# Mutating an antibody Fv against an M48 family peptidase

The site on this M48 family peptidase from the TACK group posed a problem of mixed charge. Its largely helical surface set glutamates and aspartates among lysines and arginines, with tyrosines offering some aromatic surface. A binder had to pack against these side chains while compensating for the water it displaced from their polar groups.

Target sequence: MKEIRAVLDELKKELGMERRIRVELREMKVKAASVSIKKGVIRLNRYIVSNSEEKCIRYLILHELAHLKLGSTIHGDEFYKVIYSVMDRNDVEDAERRIVKSLMKLNGLSPF

Starting Fv: VH: QVQLQHSGGGLEQPGGSLRISCAASGFTISTYRMSWVRQAPGKGLQWVSTISRSGSSTHYADSVRGRFTVSRDTSKNMVYLQMNSLRVEDTALYYCVKGVLGFGFWGQGTLVTVSS VL: DIQMTQSPATLSVSPGETVTLSCRASQSVRFFAAWYRHKAGQAPMILVSGASDLYSGAPARFSGSGYGTEFTLTITSLQSEDFAVYYCLQTYGDVYTFGQGTKVEVK

Predicted structure:
Amino acid sequence: MKEIRAVLDELKKELGMERRIRVELREMKVKAASVSIKKGVIRLNRYIVSNSEEKCIRYLILHELAHLKLGSTIHGDEFYKVIYSVMDRNDVEDAERRIVKSLMKLNGLSPF
Amino acid sequence: QVQLQHSGGGLEQPGGSLRISCAASGFTISTYRMSWVRQAPGKGLQWVSTISRSGSSTHYADSVRGRFTVSRDTSKNMVYLQMNSLRVEDTALYYCVKGVLGFGFWGQGTLVTVSS
Amino acid sequence: DIQMTQSPATLSVSPGETVTLSCRASQSVRFFAAWYRHKAGQAPMILVSGASDLYSGAPARFSGSGYGTEFTLTITSLQSEDFAVYYCLQTYGDVYTFGQGTKVEVK
Repeated sequence: MKEIRAVLDELKKELGMERRIRVELREMKVKAASVSIKKGVIRLNRYIVSNSEEKCIRYLILHELAHLKLGSTIHGDEFYKVIYSVMDRNDVEDAERRIVKSLMKLNGLSPF
Repeated sequence: QVQLQHSGGGLEQPGGSLRISCAASGFTISTYRMSWVRQAPGKGLQWVSTISRSGSSTHYADSVRGRFTVSRDTSKNMVYLQMNSLRVEDTALYYCVKGVLGFGFWGQGTLVTVSS
Repeated sequence: DIQMTQSPATLSVSPGETVTLSCRASQSVRFFAAWYRHKAGQAPMILVSGASDLYSGAPARFSGSGYGTEFTLTITSLQSEDFAVYYCLQTYGDVYTFGQGTKVEVK
């Protein structure tokens, strides 16, 4: 949790966000993360956080921060402009691929 | 407040070597892709090199590939450009910059002069 | 490499005029385009990122538009500090490229 808070605080600074945001680790089966825009709460999948490298955790936090910054859950160009303002495209794609593999393992499925 | 402080510029002969560096403050270089950009006298801006936020991937302009090496030291929050086999056309003001969608902070740059 | 071609090369205008600068990419760069103003003796200043987003601290008289291969920068009511060279940049590929520049000079 200490490392997650440090990443969150760094990313908030880079995105110019001052809003108080809580991060919770949750038992999840289908999703890697979620956000409550009204409450300012980011929820991270406990299994994914425990079994993933910093790049993936950083991407998950950034992903939900982008929704908070934009006030929207839509994954359009404006969402990806926020993402790519911090992480490059290749790192984002690599993180997404690794997160999918981790979710498949959590659900007892073969990757690919 | 973001700052990029350059050092290491100077005069070299063709075929020589030089290392220039950039100290970042106000942000952590491991959060961003870092690039080198240069401007030769009387010329436009030219992108030179990029290092990924993890440091695992580097890219170079054709004109410098094989001669220049970009690197970083995250413990010192520093980016470096090792320039080998220098040519007269490498004479330029060199900037380090951060970002992917655009470069918001440039600093003062450092002058590299290559002449015989 | 993706080439960025700017037009015109030089533009002679008076203070207070509105101008539009163009940049064309040799292949799609989506929204990975930025615009810079560069005055002699100063570092370049970013004006627009993500093709159309006015950068924080950039004057409101600047606006960008475009997607894919065609990009424009519009400057309304030119000020004295706007007589400078303007560059577009693509960051879509692994190799980044600036346009050759458009010089905006006083008439």

All structures and binding outcomes described here were computed, and none came from an assay. Residues were numbered sequentially along each chain, without an antibody numbering scheme. At each step a script mutated the best design so far, called the parent.

In the starting model, the light-chain loops and heavy-chain L101 gathered around target D77, Y80, K81 and Y84, while light-chain Y92 met target R89. Other heavy-chain residues reached target E10, E14, E54 and D88.

## 1. Light-chain F31Y

With light-chain F31Y in place, the Fv was predicted to bind far more loosely. The CDR-L1 phenylalanine had packed against target D77, Y80, K81 and Y84, whereas the variant could not be placed reliably. The added hydroxyl may have lacked room or a polar partner.

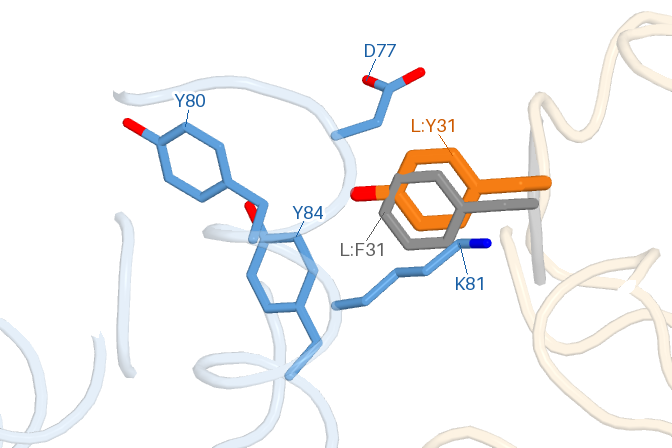
Light-chain F31Y, with the old side chain gray, the new one orange, and target D77, Y80, K81 and Y84 blue. In every panel, a dashed line is a polar contact in that particular model; the text follows the consensus of the predictions, so the two can differ.

## 2. Heavy-chain R33Y

The computed effect of heavy-chain R33Y on binding was strongly unfavorable. This CDR-H1 arginine had lain against target D88 and formed a salt bridge with it. Tyrosine removed the charge and introduced a rigid ring, but without a dependable model of the variant these effects could not be separated.

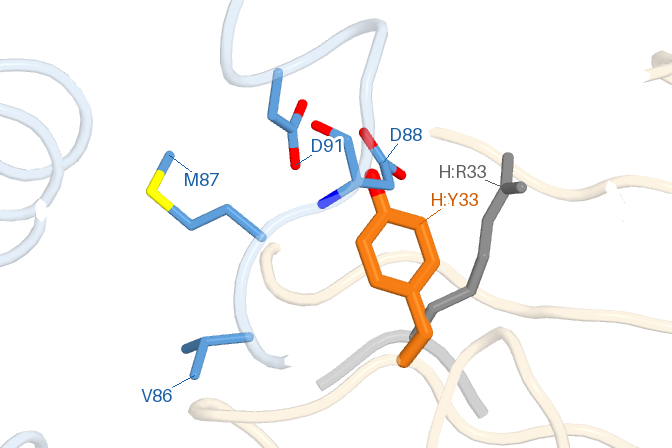
Heavy-chain R33Y, overlaid on the parent's pose, near target V86, M87, D88 and D91.

## 3. Heavy-chain T28D, Y32H and G99Y; light-chain R30D

Together, heavy-chain T28D, Y32H and G99Y and light-chain R30D greatly lowered predicted affinity. Heavy-chain Y32 had hydrogen-bonded to target E14 and rested against E14 and V86, while the other positions had made little steady contact. No convincing complex emerged. Losing the tyrosine or bringing acids toward an acid-rich surface could have contributed.

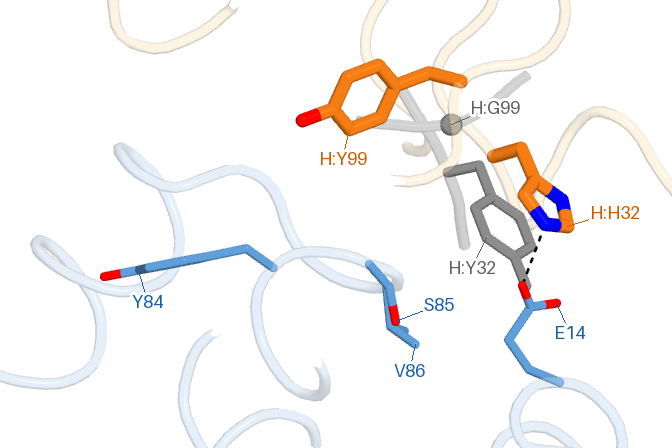
Heavy-chain Y32H and G99Y with target E14, Y84, S85 and V86.

## 4. Heavy-chain V100T

With heavy-chain V100T, binding was expected to be better, and the variant became the parent. Threonine preserved this CDR-H3 position's packing against target D88 and added a hydrogen bond to the backbone of target Y84. The gain plausibly came from supplying a hydroxyl within nearly the same branched shape as valine.

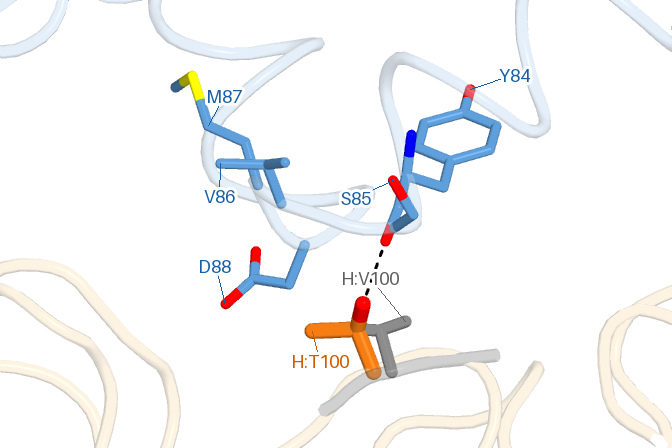
Heavy-chain V100T beside target Y84 through D88.

## 5. Light-chain Y92W

Against light-chain Y92W, the parent remained by far the better predicted binder. The CDR-L3 tyrosine had packed against target R89 and hydrogen-bonded to it through its own backbone. The variant had no well-defined placement, perhaps because the larger indole could not fit without shifting that backbone.

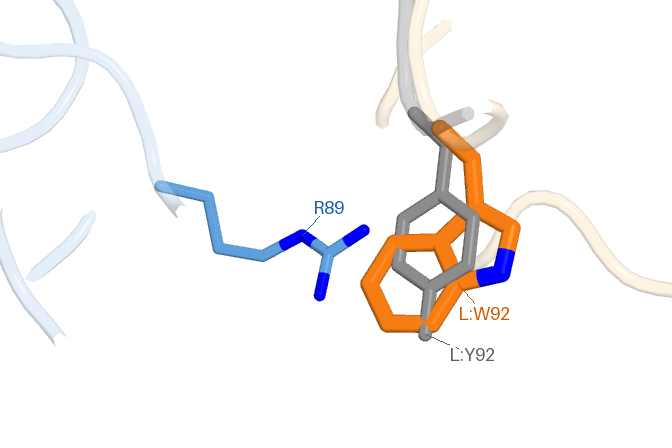
Light-chain Y92W, overlaid on the parent's pose, beside target R89.

## 6. Light-chain F31Y

When light-chain F31Y was repeated on the parent carrying heavy-chain T100, the Fv was again predicted to bind much more loosely. Packing against target D77, Y80, K81 and Y84 gave way to an uncertain pose, reinforcing the inference that this niche tolerated a hydroxyl poorly.

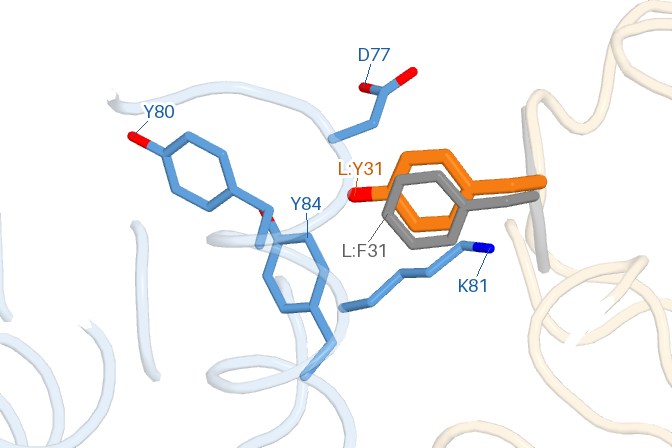
Light-chain F31Y, overlaid on the parent's pose, among target D77, Y80, K81 and Y84.

## 7. Light-chain F31G

Light-chain F31G had a severely unfavorable effect on modelled binding. Glycine removed the ring that had contacted target D77, Y80, K81 and Y84, and no reliable complex was found. Alongside the tyrosine results, this suggested a need for closely fitted nonpolar bulk.

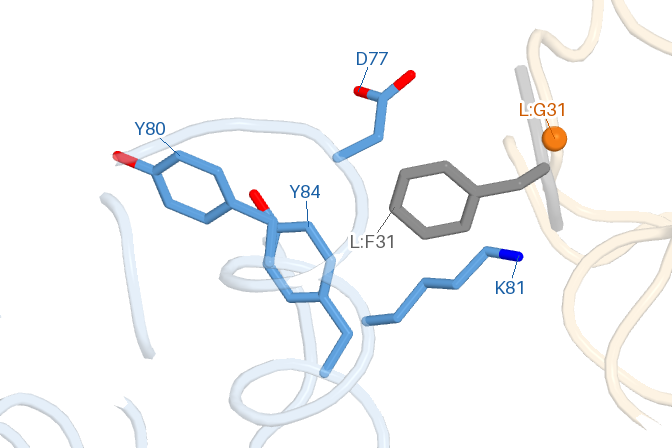
Light-chain F31G, overlaid on the parent's pose, among target D77, Y80, K81 and Y84.

## 8. Heavy-chain T31Q and R53K; light-chain F32I and Y92D

Heavy-chain T31Q and R53K with light-chain F32I and Y92D rendered the Fv a much weaker predicted binder. Heavy-chain T31 had hydrogen-bonded to target E10, and heavy-chain R53 had paired with target E54. The light-chain rings had between them covered target Y84 and R89. The variant's placement was unresolved, and no single mutation could be blamed.

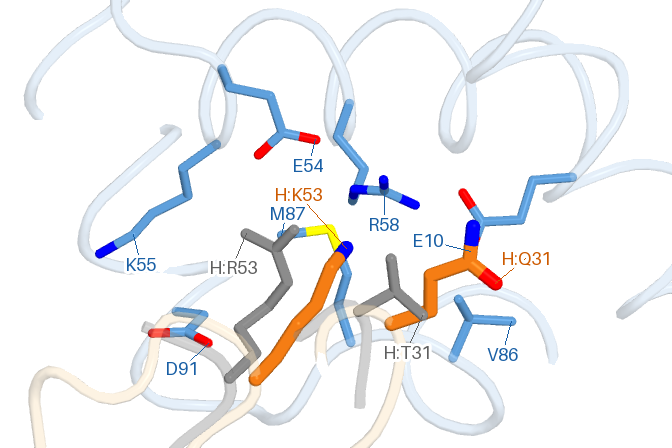
Heavy-chain R53K and T31Q, overlaid on the parent's pose, near target E10, E54, K55 and R58.

## 9. Heavy-chain G99N

With heavy-chain G99N, binding was expected to be comparable, and the parent was retained. Neither glycine nor asparagine at this CDR-H3 position touched the target consistently. Neighboring heavy-chain T100 gained packing against target S85 but lost its contact with D88 and its hydrogen bond to the Y84 backbone.

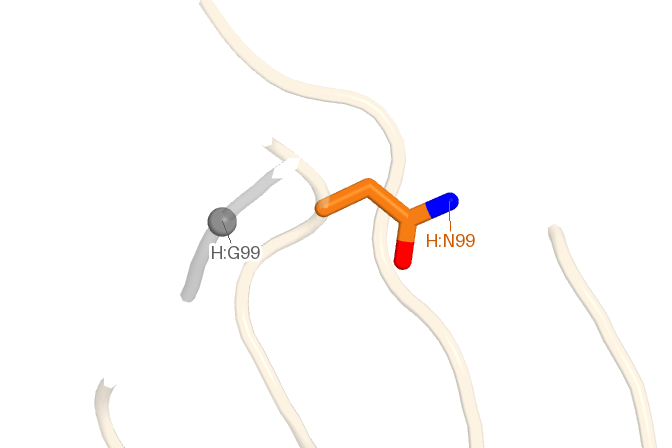
Heavy-chain G99N, with no target residue close enough to draw.

## 10. Light-chain G50Y

The parent was predicted to bind far better than the light-chain G50Y variant. The backbone of this CDR-L2 glycine had hydrogen-bonded to target K81. Tyrosine yielded no trustworthy pose, possibly because a large side chain obstructed that close approach or changed the loop's conformation.

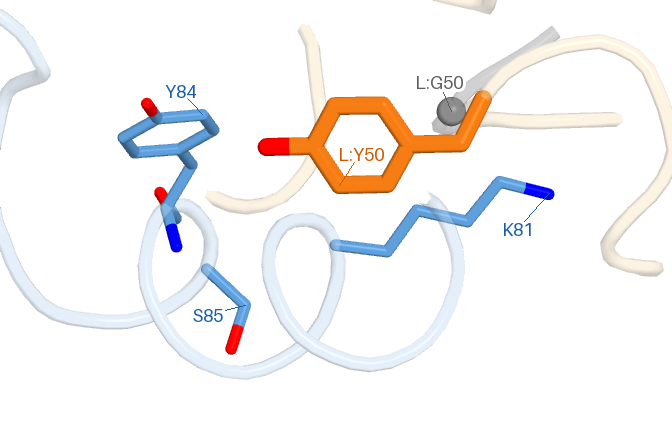
Light-chain G50Y with target K81, Y84 and S85.

## 11. Heavy-chain R53N; light-chain F31E, G50R and S52W

Once heavy-chain R53N and light-chain F31E, G50R and S52W were introduced, modelled binding was far looser. The replaced residues had supplied the heavy-chain salt bridge to target E54, light-chain packing around target Y80 and Y84, and hydrogen bonds to target K81. New contacts could not be assigned. Light-chain positions 31 and 50 had each already appeared sensitive alone.

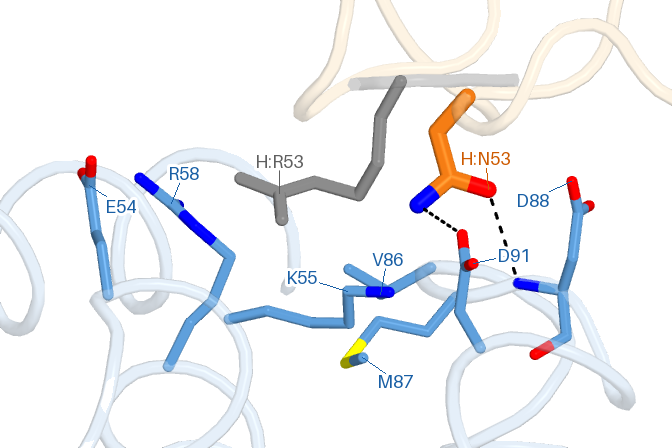
Heavy-chain R53N near target E54, K55, R58 and D91.

## 12. Light-chain F32H

The predicted effect of light-chain F32H was highly unfavorable. This CDR-L1 phenylalanine had rested against target Y84 and R89, and the variant found no clear binding orientation. Histidine's smaller, more polar ring was probably a poor substitute against the flat faces of tyrosine and arginine.

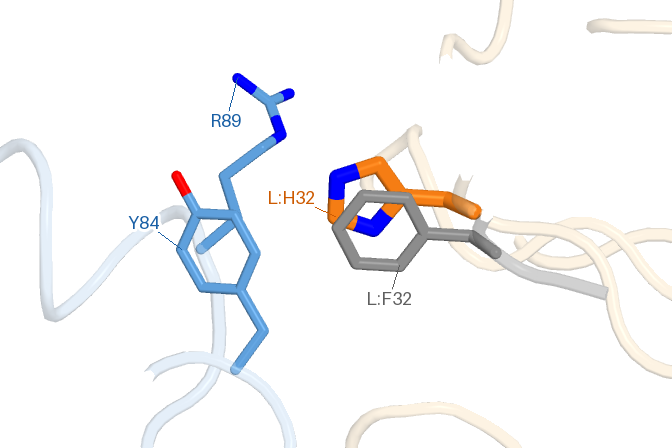
Light-chain F32H with target Y84 and R89.

## 13. Heavy-chain S30R, T31F, R33A and G99N

Heavy-chain S30R, T31F, R33A and G99N raised predicted affinity, and all were carried forward. Heavy-chain R30 formed a salt bridge with target E54, where serine had made no lasting contact. Heavy-chain F31 exchanged threonine's hydrogen bond to target E10 for broader packing across E10, E54 and R58, whose methylene groups can support a ring. Heavy-chain A33 still touched target D88 without the salt bridge, and heavy-chain N99 now hydrogen-bonded to that aspartate.

Nearby, heavy-chain R53 gained contacts with target K55 and D91, heavy-chain Y32 lost its packing against target E14, and heavy-chain T100 traded target Y84 and D88 for S85. Since heavy-chain G99N alone had been neutral, removing the long arginine may have opened its access to target D88, but the gain could be credited only to the set.

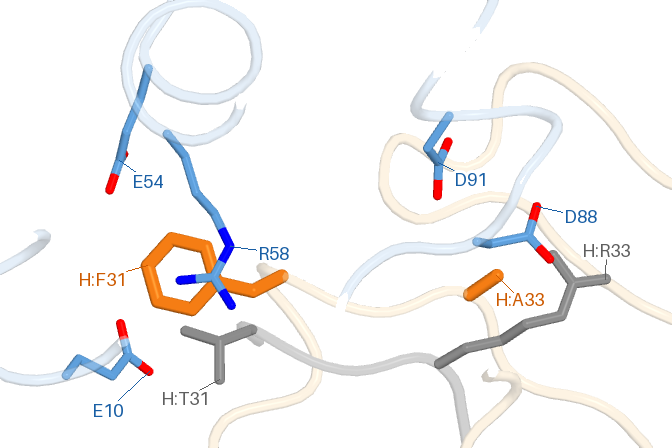
Heavy-chain T31F and R33A with target E10, E54, R58, D88 and D91.

## 14. Heavy-chain T28S and R53A; light-chain R30D and G93S

With heavy-chain T28S and R53A and light-chain R30D and G93S, binding was expected to be far poorer. Heavy-chain R53 had contacted target K55 and D91, and light-chain R30 by now formed a salt bridge with target D77. The other positions were peripheral. Placing aspartate opposite target D77 was a plausible source of repulsion, although the variant gave no usable pose to support this.

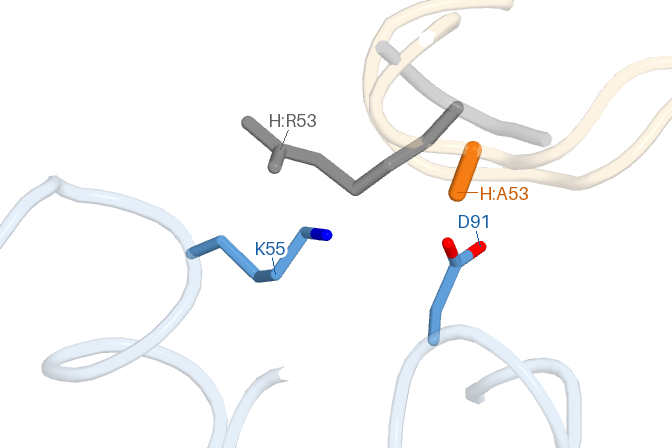
Heavy-chain R53A, overlaid on the parent's pose, with target K55 and D91.

## 15. Heavy-chain N99R

Compared with heavy-chain N99R, the parent stayed the better predicted binder. Arginine replaced asparagine's hydrogen bond to target D88 with packing and a salt bridge, so the contacts did not explain the decline. Desolvating and ordering a long charged side chain may have cost more than the pairing returned.

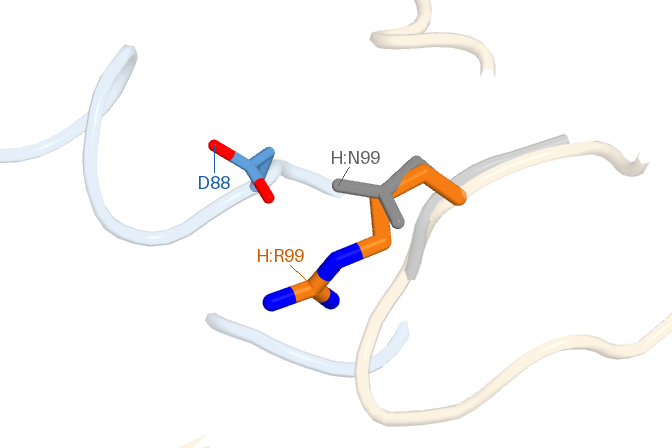
Heavy-chain N99R beside target D88.

## 16. Heavy-chain R53P

With heavy-chain R53P in place, the Fv was predicted to bind about as before, and the mutation was not kept. Arginine had contacted target K55 and D91, with a backbone hydrogen bond to the latter. Proline, lacking a backbone NH, simply packed against target D88 and D91, while heavy-chain A33 and N99 lost their D88 contacts. The arginine thus seemed replaceable.

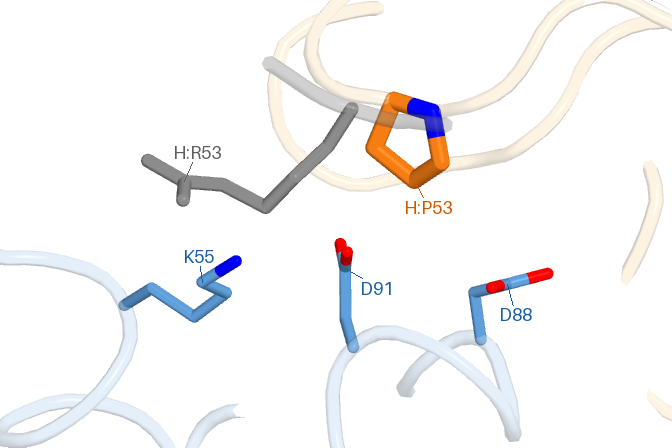
Heavy-chain R53P with target K55, D88 and D91.

## 17. Heavy-chain F31G, R53Q and N99H; light-chain F31L

The combined effect of heavy-chain F31G, R53Q and N99H and light-chain F31L was computed to be very unfavorable. The set removed the rings lying against target E54 and R58 and against Y80 and Y84, and altered the partners of target D88 and D91. No credible complex remained. Lost aromatic packing was a likely contributor, though it was not isolated.

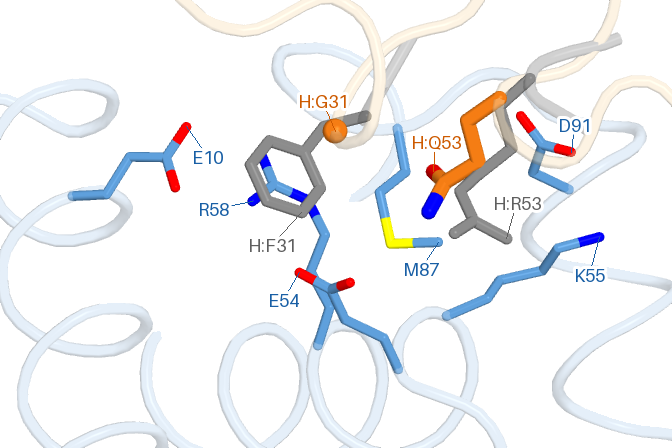
Heavy-chain R53Q and F31G near target E10, E54, K55, R58 and D91.

## 18. Heavy-chain R53A

Heavy-chain R53A alone made the Fv a stronger predicted binder and was retained. Alanine gave up arginine's packing but kept the CDR-H2 backbone hydrogen bond to target D91, and heavy-chain F31 gained contact with target K55. Removing a bulky cation beside that lysine may have eased crowding and repulsion. The loss in step 14 therefore appeared to depend on the accompanying mutations.

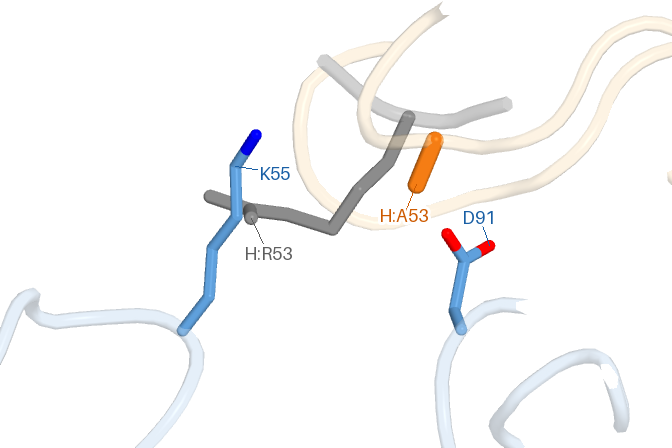
Heavy-chain R53A with target K55 and D91.

## The resulting design and the target's preferences

The best design came from step 18 and carried heavy-chain S30R, T31F, R33A, R53A, G99N and V100T, with the light chain unchanged. It was predicted to bind far better than the starting Fv, although its interface was modelled with only moderate confidence.

Final Fv: VH: QVQLQHSGGGLEQPGGSLRISCAASGFTIRFYAMSWVRQAPGKGLQWVSTISASGSSTHYADSVRGRFTVSRDTSKNMVYLQMNSLRVEDTALYYCVKNTLGFGFWGQGTLVTVSS VL: DIQMTQSPATLSVSPGETVTLSCRASQSVRFFAAWYRHKAGQAPMILVSGASDLYSGAPARFSGSGYGTEFTLTITSLQSEDFAVYYCLQTYGDVYTFGQGTKVEVK

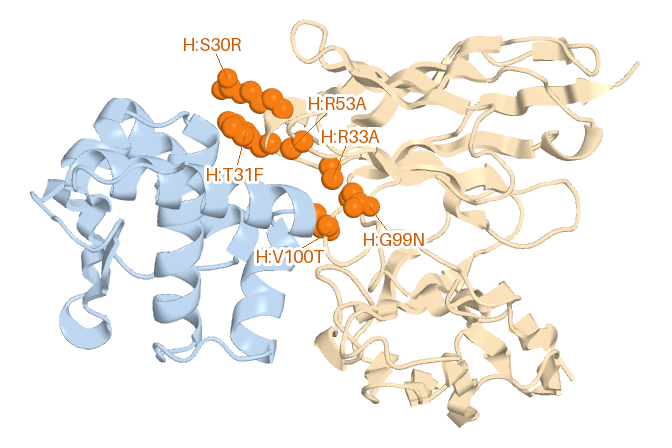
The final complex, with the target pale blue, the Fv pale orange and the mutated side chains as orange spheres.

On the light chain, the predictions favored keeping F31 against target D77, Y80, K81 and Y84, F32 against Y84, Y92 beside R89, and the small G50 close to K81. Light-chain R30 and D53 supplied complementary charges for target D77 and K81.

On the heavy chain, they favored a combination of cationic R30 opposite target E54, aromatic F31 across E54, K55 and R58, and small A33 with neutral, polar N99 at D88. Heavy-chain T100, with its compact hydroxyl-bearing side chain, and A53, which bonded to target D91 through its backbone, were the only individually isolated gains. Heavy-chain Y32 and K98 engaged target E14, and heavy-chain L101 lay against target K81 and Y84, but none was tested alone.

The predictions disfavored resizing the light-chain rings or making them more polar, placing tyrosine at light-chain position 50 or heavy-chain position 33, and possibly putting an acid opposite target D77. They also preferred asparagine to arginine at heavy-chain position 99, so even on this charged surface an added salt bridge did not guarantee better computed binding.